Researcher: How does a nanobody grip a surface where acidic side chains sit among small nonpolar residues and exposed backbone? That is the problem posed by this site on a lipocalin/cytosolic fatty-acid binding domain-containing protein from Calicophoron daubneyi.

The target sequence is MSKFAGTWKFVSNENLEELLTAIGMNEDFIAKSRDDKPTMIIAVSDNDIHMRTEGWTGNLDENLTFDVCSEHKLPSGETYQVTITKESDTRMKAVFTGTATPGHTIYEIRGNELHVSTTAGGVTGKSIFVKS

The starting nanobody is QVQLVESGGGLVQAGGSLRLSCTASGRTFSIYSMAWFRQAPGKEREFLATVYWESGRTYYMDSVKGRFTISRDKGKNTVYLQMDSLKPEDTAVYYCTANEKEWFGYAYWGQGTQVTVSS

Modelled complex:
């Protein structure tokens, strides 16, 4: 079983508003995100990973194959690419390119905590979750 | 659907000032915010500042706060970046960008204007 698999409940975040501003999220979304306490649900099978983030501000589903670049479409019609790499049993990195605000996300297991750090536009935001 | 054109870049000595402009054309009624980024050689694009179009509220990265000022003129569909106390590390291509009210993220980009700060 992957150490990432399971349901992860929100604990805290840092620099979320700054990150969301840097990547161009609208002001109403940013205002709502201040009180959001999202849940992450991660399922890993073979070489695939599904990450679902559920929150007050909306839901996001991501289906990725490790080490395979996949193309995703933004509502604007612009595309971007995501490649997720497993760096260890406790660390994985998703790199997104082809957007105007490219960047990466580090997912790291520390005990029963999931640390998620996103860097884009020169800004790093972090969220901490605990296994439910 | 929105076109952005930057101007005002150039060569300036350290300690000097420049004012960048970016004028939007096309379907400009959809603009929600405009922002400035920069990209130095060998580095990724870096967010600097944004202005929300209706409210006029601004947001700055700490690295430029106090030195750079973003402003907008809604009547001219233009955003400005006043850059003061320039340093050699401010040397970069500066990009104007805009977000649409139906989009999450910056959807439109200019082609960039070069700013070179000599010592």
């Amino acid at each position: 079983m992957s150490k990432f698999a399971g349901t992860w409940k929100f604990v805290s975040n840092e620099n979320l508003e700054e990150l969301l501003t840097a990547i161009g999220m609208n002001e109403d979304f940013i205002a709502k995100s201040r009180d959001d306490k999202p849940t992450m649900i991660i399922a890993v099978s073979d070489n695939d990973i599904h990450m679902r983030t559920e929150g007050w501000t909306g839901n996001l589903d991501e289906n990725l194959t490790f080490d395979v670049c996949s193309e995703h479409k933004l509502p604007s019609g612009e595309t971007y690419q995501v490649t997720i790499t497993k760096e260890s049993d406790t660390r994985m990195k998703a790199v997104f390119t082809g957007t105007a605000t490219p960047g990466h996300t580090i997912y790291e297991i520390r005990g029963n905590e999931l640390h998620v750090s996103t860097t884009a536009g020169g800004v790093t935001g972090k969220s901490i979750f605990v296994k439910s | 659907q929105v076109q952005l054109v930057e101007s005002g870049g150039g060569l300036v000595q350290a300690g000097g000032s420049l004012r960048l402009s970016c004028t939007a054309s096309g379907r400009t009624f959809s603009i929600y915010s405009m922002a400035w980024f920069r990209q130095a050689p060998g580095k990724e694009r870096e967010f600097l500042a944004t202005v929300y179009w209706e409210s006029g509220r601004t947001y700055y990265m700490d690295s430029v706060k106090g030195r750079f000022t973003i402003s907008r003129d809604k009547g001219k569909n233009t955003v400005y970046l006043q850059m003061d106390s320039l340093k050699p590390e401010d040397t970069a291509v500066y990009y104007c960008t805009a977000n649409e009210k139906e989009w999450f993220g910056y959807a439109y980009w200019g082609q960039g204007t070069q700013v070179t700060v000599s010592s």

Modeller: The site combines a helical region with neighbouring loops. All structures and binding effects here are computed, not measured. Numbering runs sequentially along each chain, without an antibody scheme, and each design is compared with the working design, the best so far.

Researcher: Take Y to F at position 59 with N to H at position 99. In CDR2, Y59 rests against target E18 and T21; in CDR3, N99 hydrogen-bonds to the backbone of target G24.

Modeller: The pair is predicted to bind worse, so the starting sequence stays. No reliable binding geometry emerges, and neither change can be singled out.

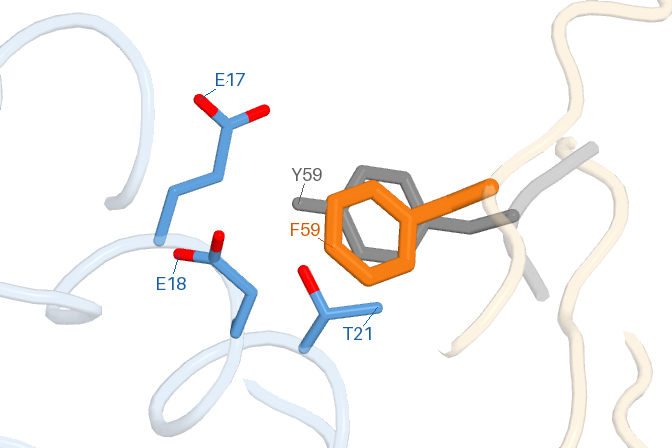
Y to F at position 59 beside target E17, E18 and T21, with the old side chain gray, the new one orange and target residues blue. Here and below, any dashes link polar atoms that lie close in one sampled model; only those that persist from model to model count as bonds in the text.

Researcher: What about Y to R at position 59, with Y to F at position 52? Y52, also in CDR2, lies against target E27.

Modeller: This is predicted to bind better and becomes the working design. R59 forms salt bridges with target E17 and E18 while still touching T21, and F52 stays against target E27. Binder S55 gains a hydrogen bond to that glutamate, and binder F104 reaches target P75. Charge pairing plausibly helps, though the changes share the credit.

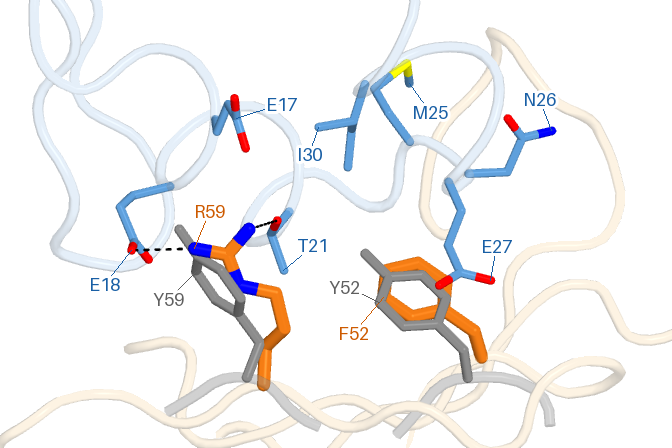
Y to R at position 59 and Y to F at position 52, with target E17, E18, T21, E27 and I30.

Researcher: Consider T to M at position 50 and Y to I at position 106. T50 in CDR2 touches target T21. Y106 in CDR3 hydrogen-bonds to the T21 backbone and covers target I23 and G24.

Modeller: By the model, this design is far less likely to bind, and it is dropped. Its placement is too uncertain to read contacts from. Methionine might crowd the interface, or isoleucine might fail to replace the ring and hydroxyl.

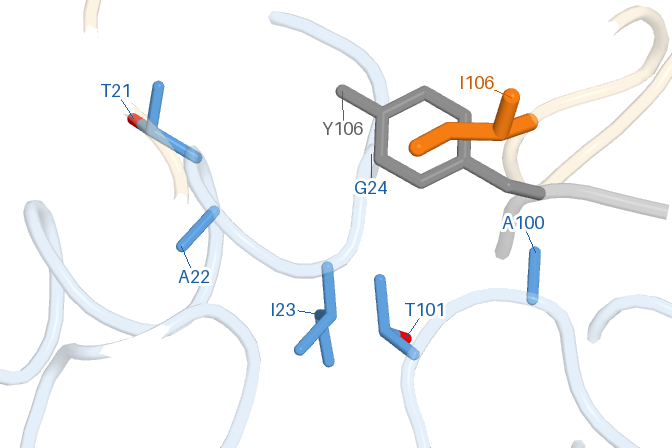
Y to I at position 106, with target T21, A22, I23 and G24.

Researcher: And Y to N at position 106 alone, given those same tyrosine contacts?

Modeller: That is expected to reduce affinity, so Y106 stays. Asparagine hydrogen-bonds to the backbone of target A22 instead, and binder F104 meets target L74, but the packing over target I23 and G24 disappears. A backbone hydrogen bond apparently cannot replace everything tyrosine offers.

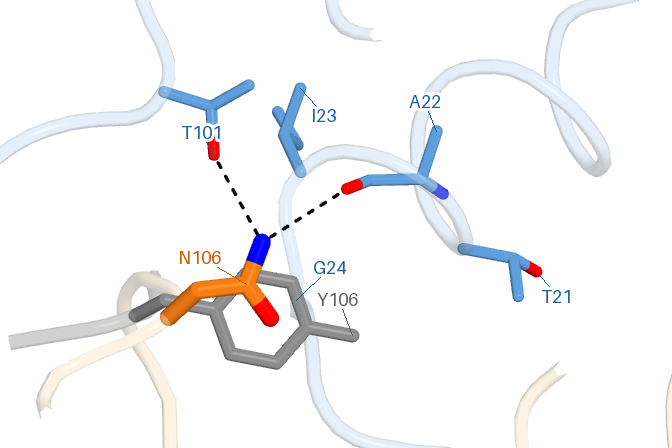
Y to N at position 106, with target T21, A22, I23 and G24.

Researcher: W103 in CDR3 starts out against target P75 and S76, but has no consistent partner in the working design. What does W to L at position 103 do?

Modeller: The design is more likely to bind, by the model, and leucine is carried forward. It settles against target S76, perhaps fitting that loop more easily than a broad indole does.

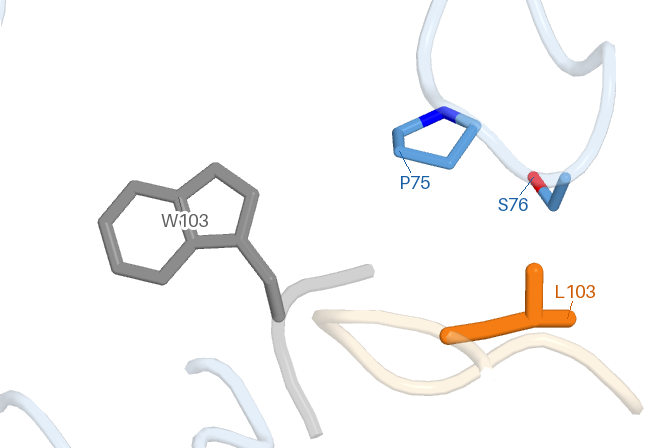
W to L at position 103 near target P75 and S76, with the old binder laid onto the new pose.

Researcher: Binder F52 now contacts target E27 and I30. How does F to W at position 52 fare?

Modeller: It is predicted to bind about as well, and F52 remains. Tryptophan keeps target E27 and trades I30 for T21, while binder R59 no longer sits near the positive target R34. There seems to be room for a larger ring, but no net reward.

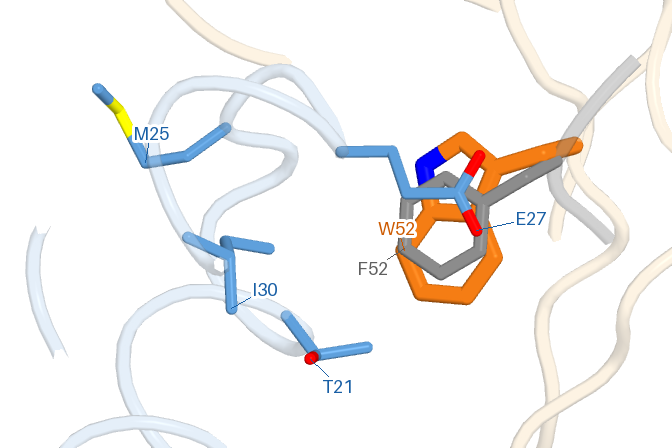
F to W at position 52, with target T21, M25, E27 and I30.

Researcher: In CDR1, Y32 leans on target N26 and E27 and hydrogen-bonds to D28. What happens with Y to S at position 32?

Modeller: The change is expected to enhance affinity and joins the working design. Serine only grazes target N26, so the contacts do not explain the gain. The bulky ring may carry a cost that offsets its interactions.

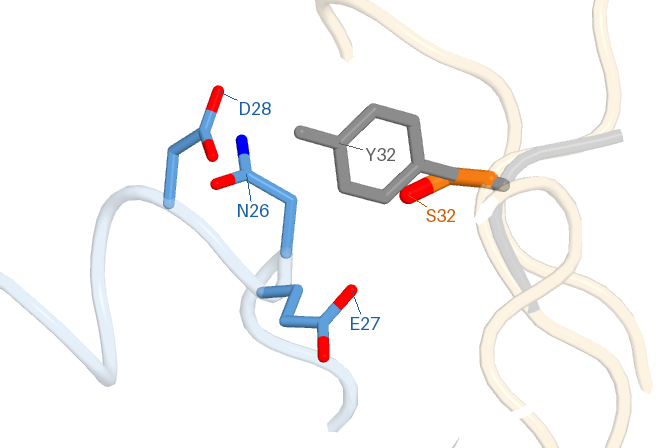
Y to S at position 32, with target N26, E27 and D28.

Researcher: Take F to P at position 104, where the CDR3 phenylalanine touches target M25 and L74.

Modeller: Predicted binding is essentially unchanged, so the working design keeps F104. Proline holds on to target M25 and meets P75 in place of L74. A compact nonpolar ring appears sufficient here.

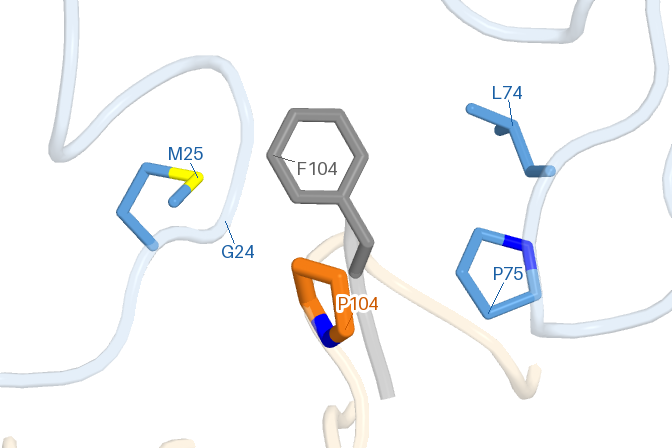
F to P at position 104, with target G24, M25, L74 and P75.

Researcher: What about F to V at position 52, replacing the ring against target E27 and I30?

Modeller: Valine is predicted to bind far worse and is discarded. It touches target E27 but misses I30. Binder S55 loses its hydrogen bond to E27, and framework W109 leaves target T101, although binder K101 gains a backbone hydrogen bond with target N26. A short, branched side chain probably underfills a space that supports neighbouring contacts.

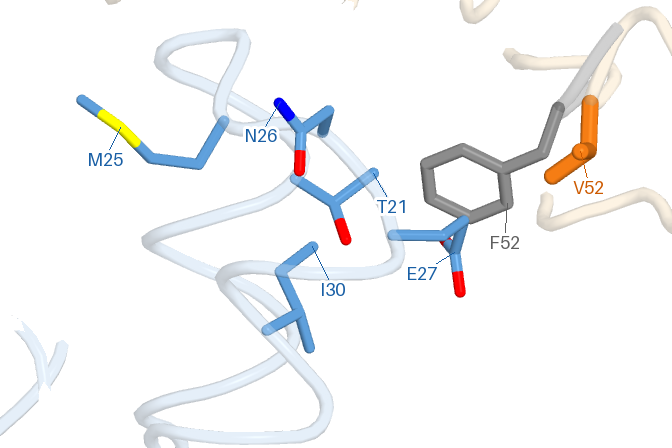
F to V at position 52, with target T21, M25, E27 and I30.

Researcher: Suppose we combine R to F at position 59 with Y to T at position 106. R59 currently pairs with target E17 and touches T21; Y106 spans target T21, I23 and G24.

Modeller: Together they are expected to reduce affinity sharply, and neither is kept. F59 lies against target E17, E18 and T21 without a salt bridge, and T106 merely brushes target L74, S76 and E78. Binder N99 still touches target G24 but loses its hydrogen bond, and framework F37 and W109 leave target T101. The disruption looks widespread, and either change could contribute.

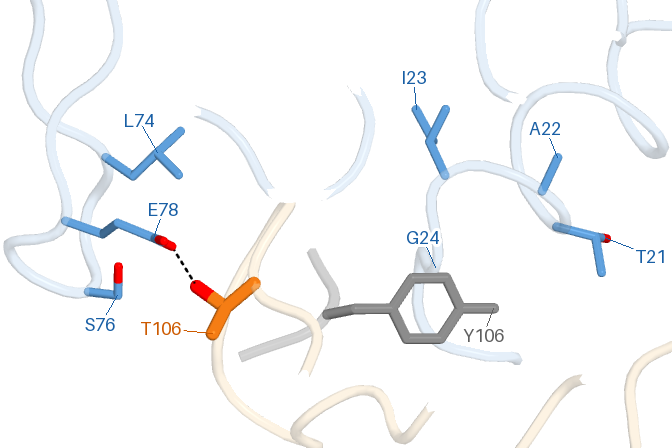
Y to T at position 106, with target T21, I23, G24, L74, S76 and E78.

Researcher: How about R to E at position 57 and L to Y at position 103? R57 in CDR2 makes a salt bridge with target E27, and L103 touches target S76.

Modeller: The model makes this design far less likely to bind, so both are left behind. Y103 still meets target S76, but E57 puts a negative charge beside target E27. Turning attraction into repulsion is the likelier cause, though a cost from tyrosine cannot be excluded.

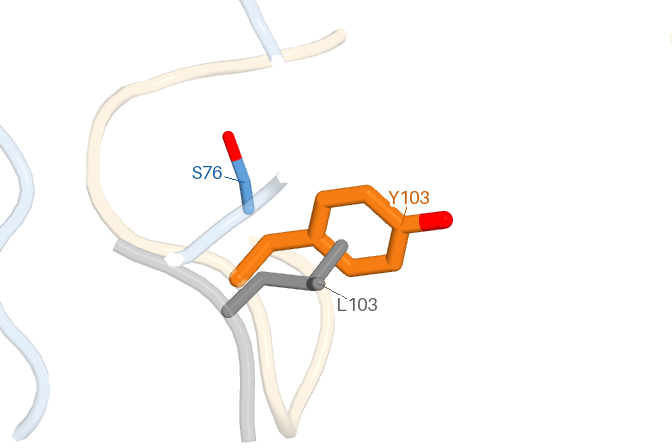
L to Y at position 103, with target S76.

Researcher: Consider F to Y at position 52, by target E27 and I30, with Y to R at position 106, by target T21, I23 and G24.

Modeller: This combination is predicted to bind much worse, and the working design stands. Y52 keeps target E27 and hydrogen-bonds to T21, but loses I30. R106 leaves the tyrosine's site to bond with the backbone of target S76, and binder N99 loses its hydrogen bond to target G24. New contacts with target N26 and F29 do not appear to compensate. Losing Y106 is a plausible cause, but it is not isolated.

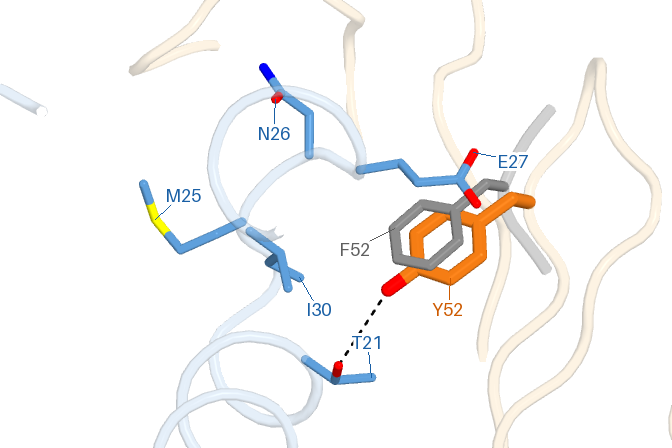
F to Y at position 52, with target T21, E27 and I30.

Researcher: And F to L at position 52 with R to T at position 57? Both original residues engage target E27, by packing and by a salt bridge respectively.

Modeller: A large drop in affinity is expected, and both changes are set aside. The model finds no trustworthy arrangement of the complex. Removing the ring and the positive charge together may leave target E27 poorly accommodated.

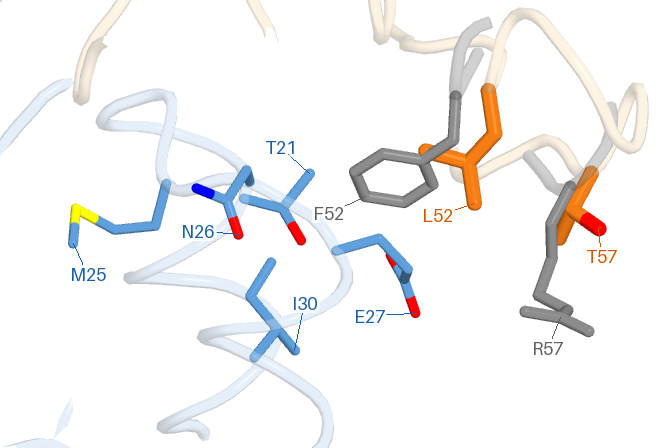
F to L at position 52 and R to T at position 57, with target T21, E27 and I30.

Researcher: What does N to Q at position 99 do, given the asparagine's hydrogen bond to the backbone of target G24?

Modeller: It is about equally likely to bind, by the model, and N99 stays. Glutamine rests against target G24 and N26 without that bond, and binder W109 loses target T101. The added packing may balance the losses.

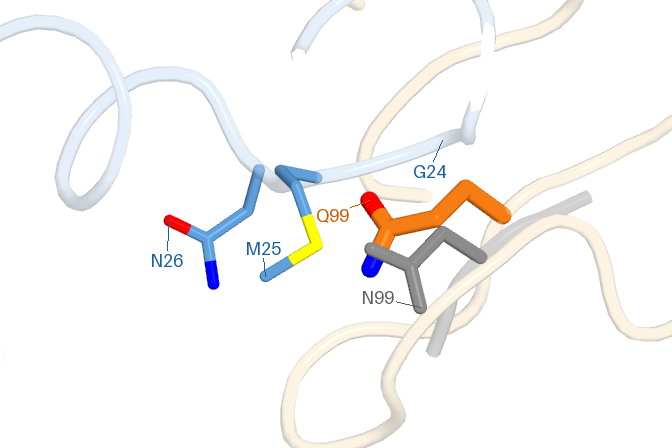
N to Q at position 99, with target G24, M25 and N26.

Researcher: Take L to P at position 103, where leucine sits against target S76.

Modeller: Proline here is predicted to bind worse, so leucine is retained. Target S76 remains the partner, leaving no explanation in the contacts. Proline's restricted backbone may suit this part of CDR3 poorly.

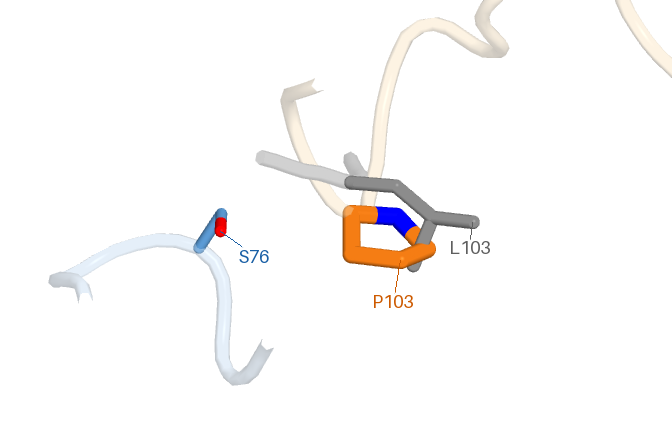
L to P at position 103, with target S76.

Researcher: S55 in CDR2 hydrogen-bonds to target E27. What about S to N at position 55?

Modeller: That is expected to reduce affinity, and serine stays. Asparagine preserves the hydrogen bond, but binder W109 loses target T101. The larger side chain may shift how the nanobody sits, though that link is uncertain.

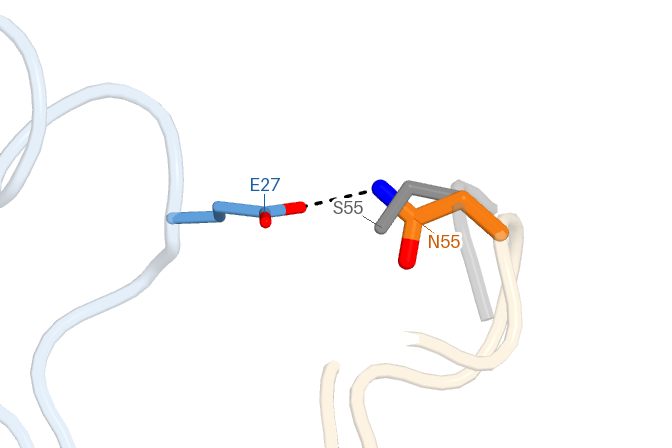
S to N at position 55, with target E27.

Researcher: Suppose S to E at position 32 accompanies F to P at position 104. S32 only skims target N26, while F104 touches target M25 and L74.

Modeller: The pair is predicted to bind better and becomes the working design. E32 lies along target N26 and hydrogen-bonds to the E27 backbone, while P104 keeps target M25. Because proline alone makes little difference, glutamate probably supplies the gain, reaching backbone that serine misses without tyrosine's bulk.

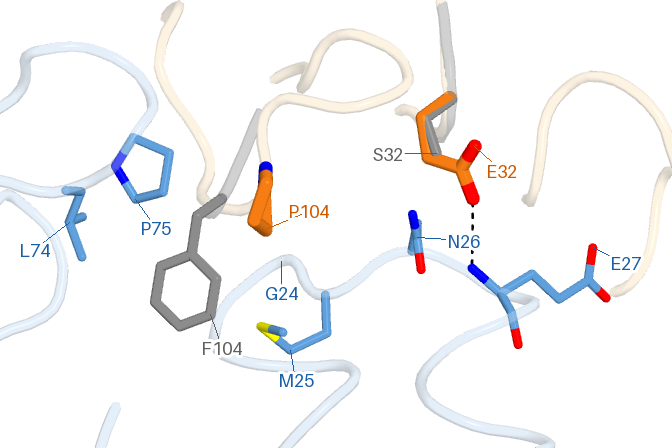
S to E at position 32 and F to P at position 104, with target M25, N26, E27 and L74.

Researcher: How about S to G at position 55 with G to D at position 105? S55 bonds to target E27, and G105 in CDR3 shares a backbone hydrogen bond with target G24.

Modeller: By the model, that design is much less likely to bind, and it is not kept. G55 has no lasting partner, and D105 loses the backbone bond while approaching the negative target E78. Binder E32 also comes near the charge of target E27, and binder F52 loses target I30. Lost hydrogen bonds and repulsion probably both matter.

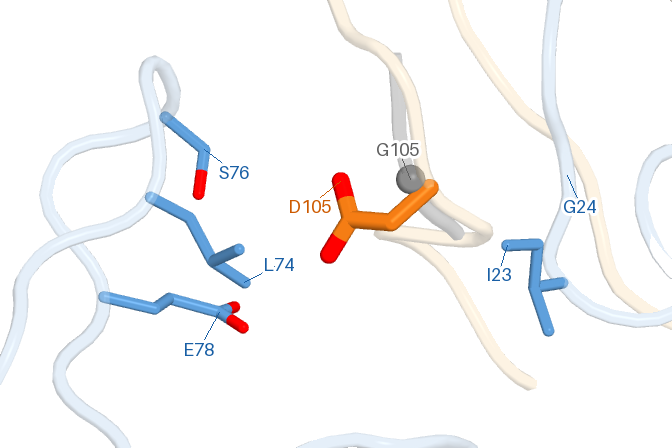
G to D at position 105, with target G24, S76 and E78.

Researcher: Which design comes out best overall?

Modeller: The one carrying E32, F52, R59, L103 and P104. It has a confidently modelled interface and is predicted to bind far better than the starting nanobody.

Its sequence is QVQLVESGGGLVQAGGSLRLSCTASGRTFSIESMAWFRQAPGKEREFLATVFWESGRTRYMDSVKGRFTISRDKGKNTVYLQMDSLKPEDTAVYYCTANEKELPGYAYWGQGTQVTVSS

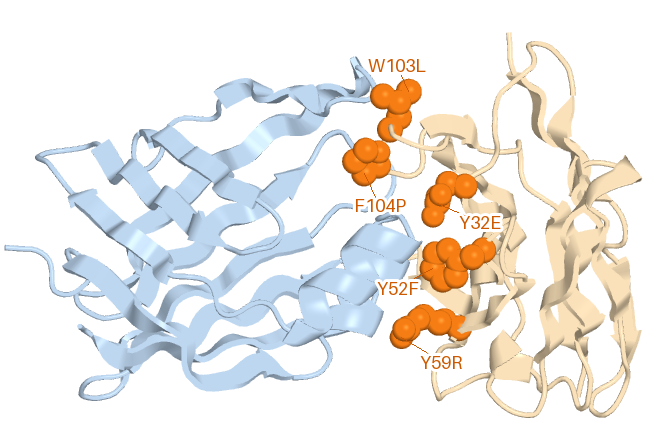
The whole final complex, with the target pale blue, the binder pale orange and side chains that differ from the start as orange spheres.

Researcher: So what does this target want from a binder?

Modeller: The predictions favor positive charge facing the helical glutamates, with binder R57 at target E27 and binder R59 at target E17. They favor an aromatic ring at binder position 52, F or W, and a small hydrogen-bond donor at 55. Along target T21 to G24, they favor binder Y106 for its ring and hydrogen bond, G105 for backbone pairing, and an amide at 99.

Around that core, the preferred binder residues are glutamate at 32, leucine at 103, and proline or phenylalanine at 104. Framework F37, F47, M61 and W109 add packing against target A100, T101, V123 and the helix, though no change probes them.

The predictions argue against shrinking binder position 52 to valine, replacing Y106, or putting proline at 103. Acids at binder positions 57 and 105 also look unfavorable, although that evidence comes from paired changes. Both face target carboxylates, whereas the favored E32 bonds to backbone.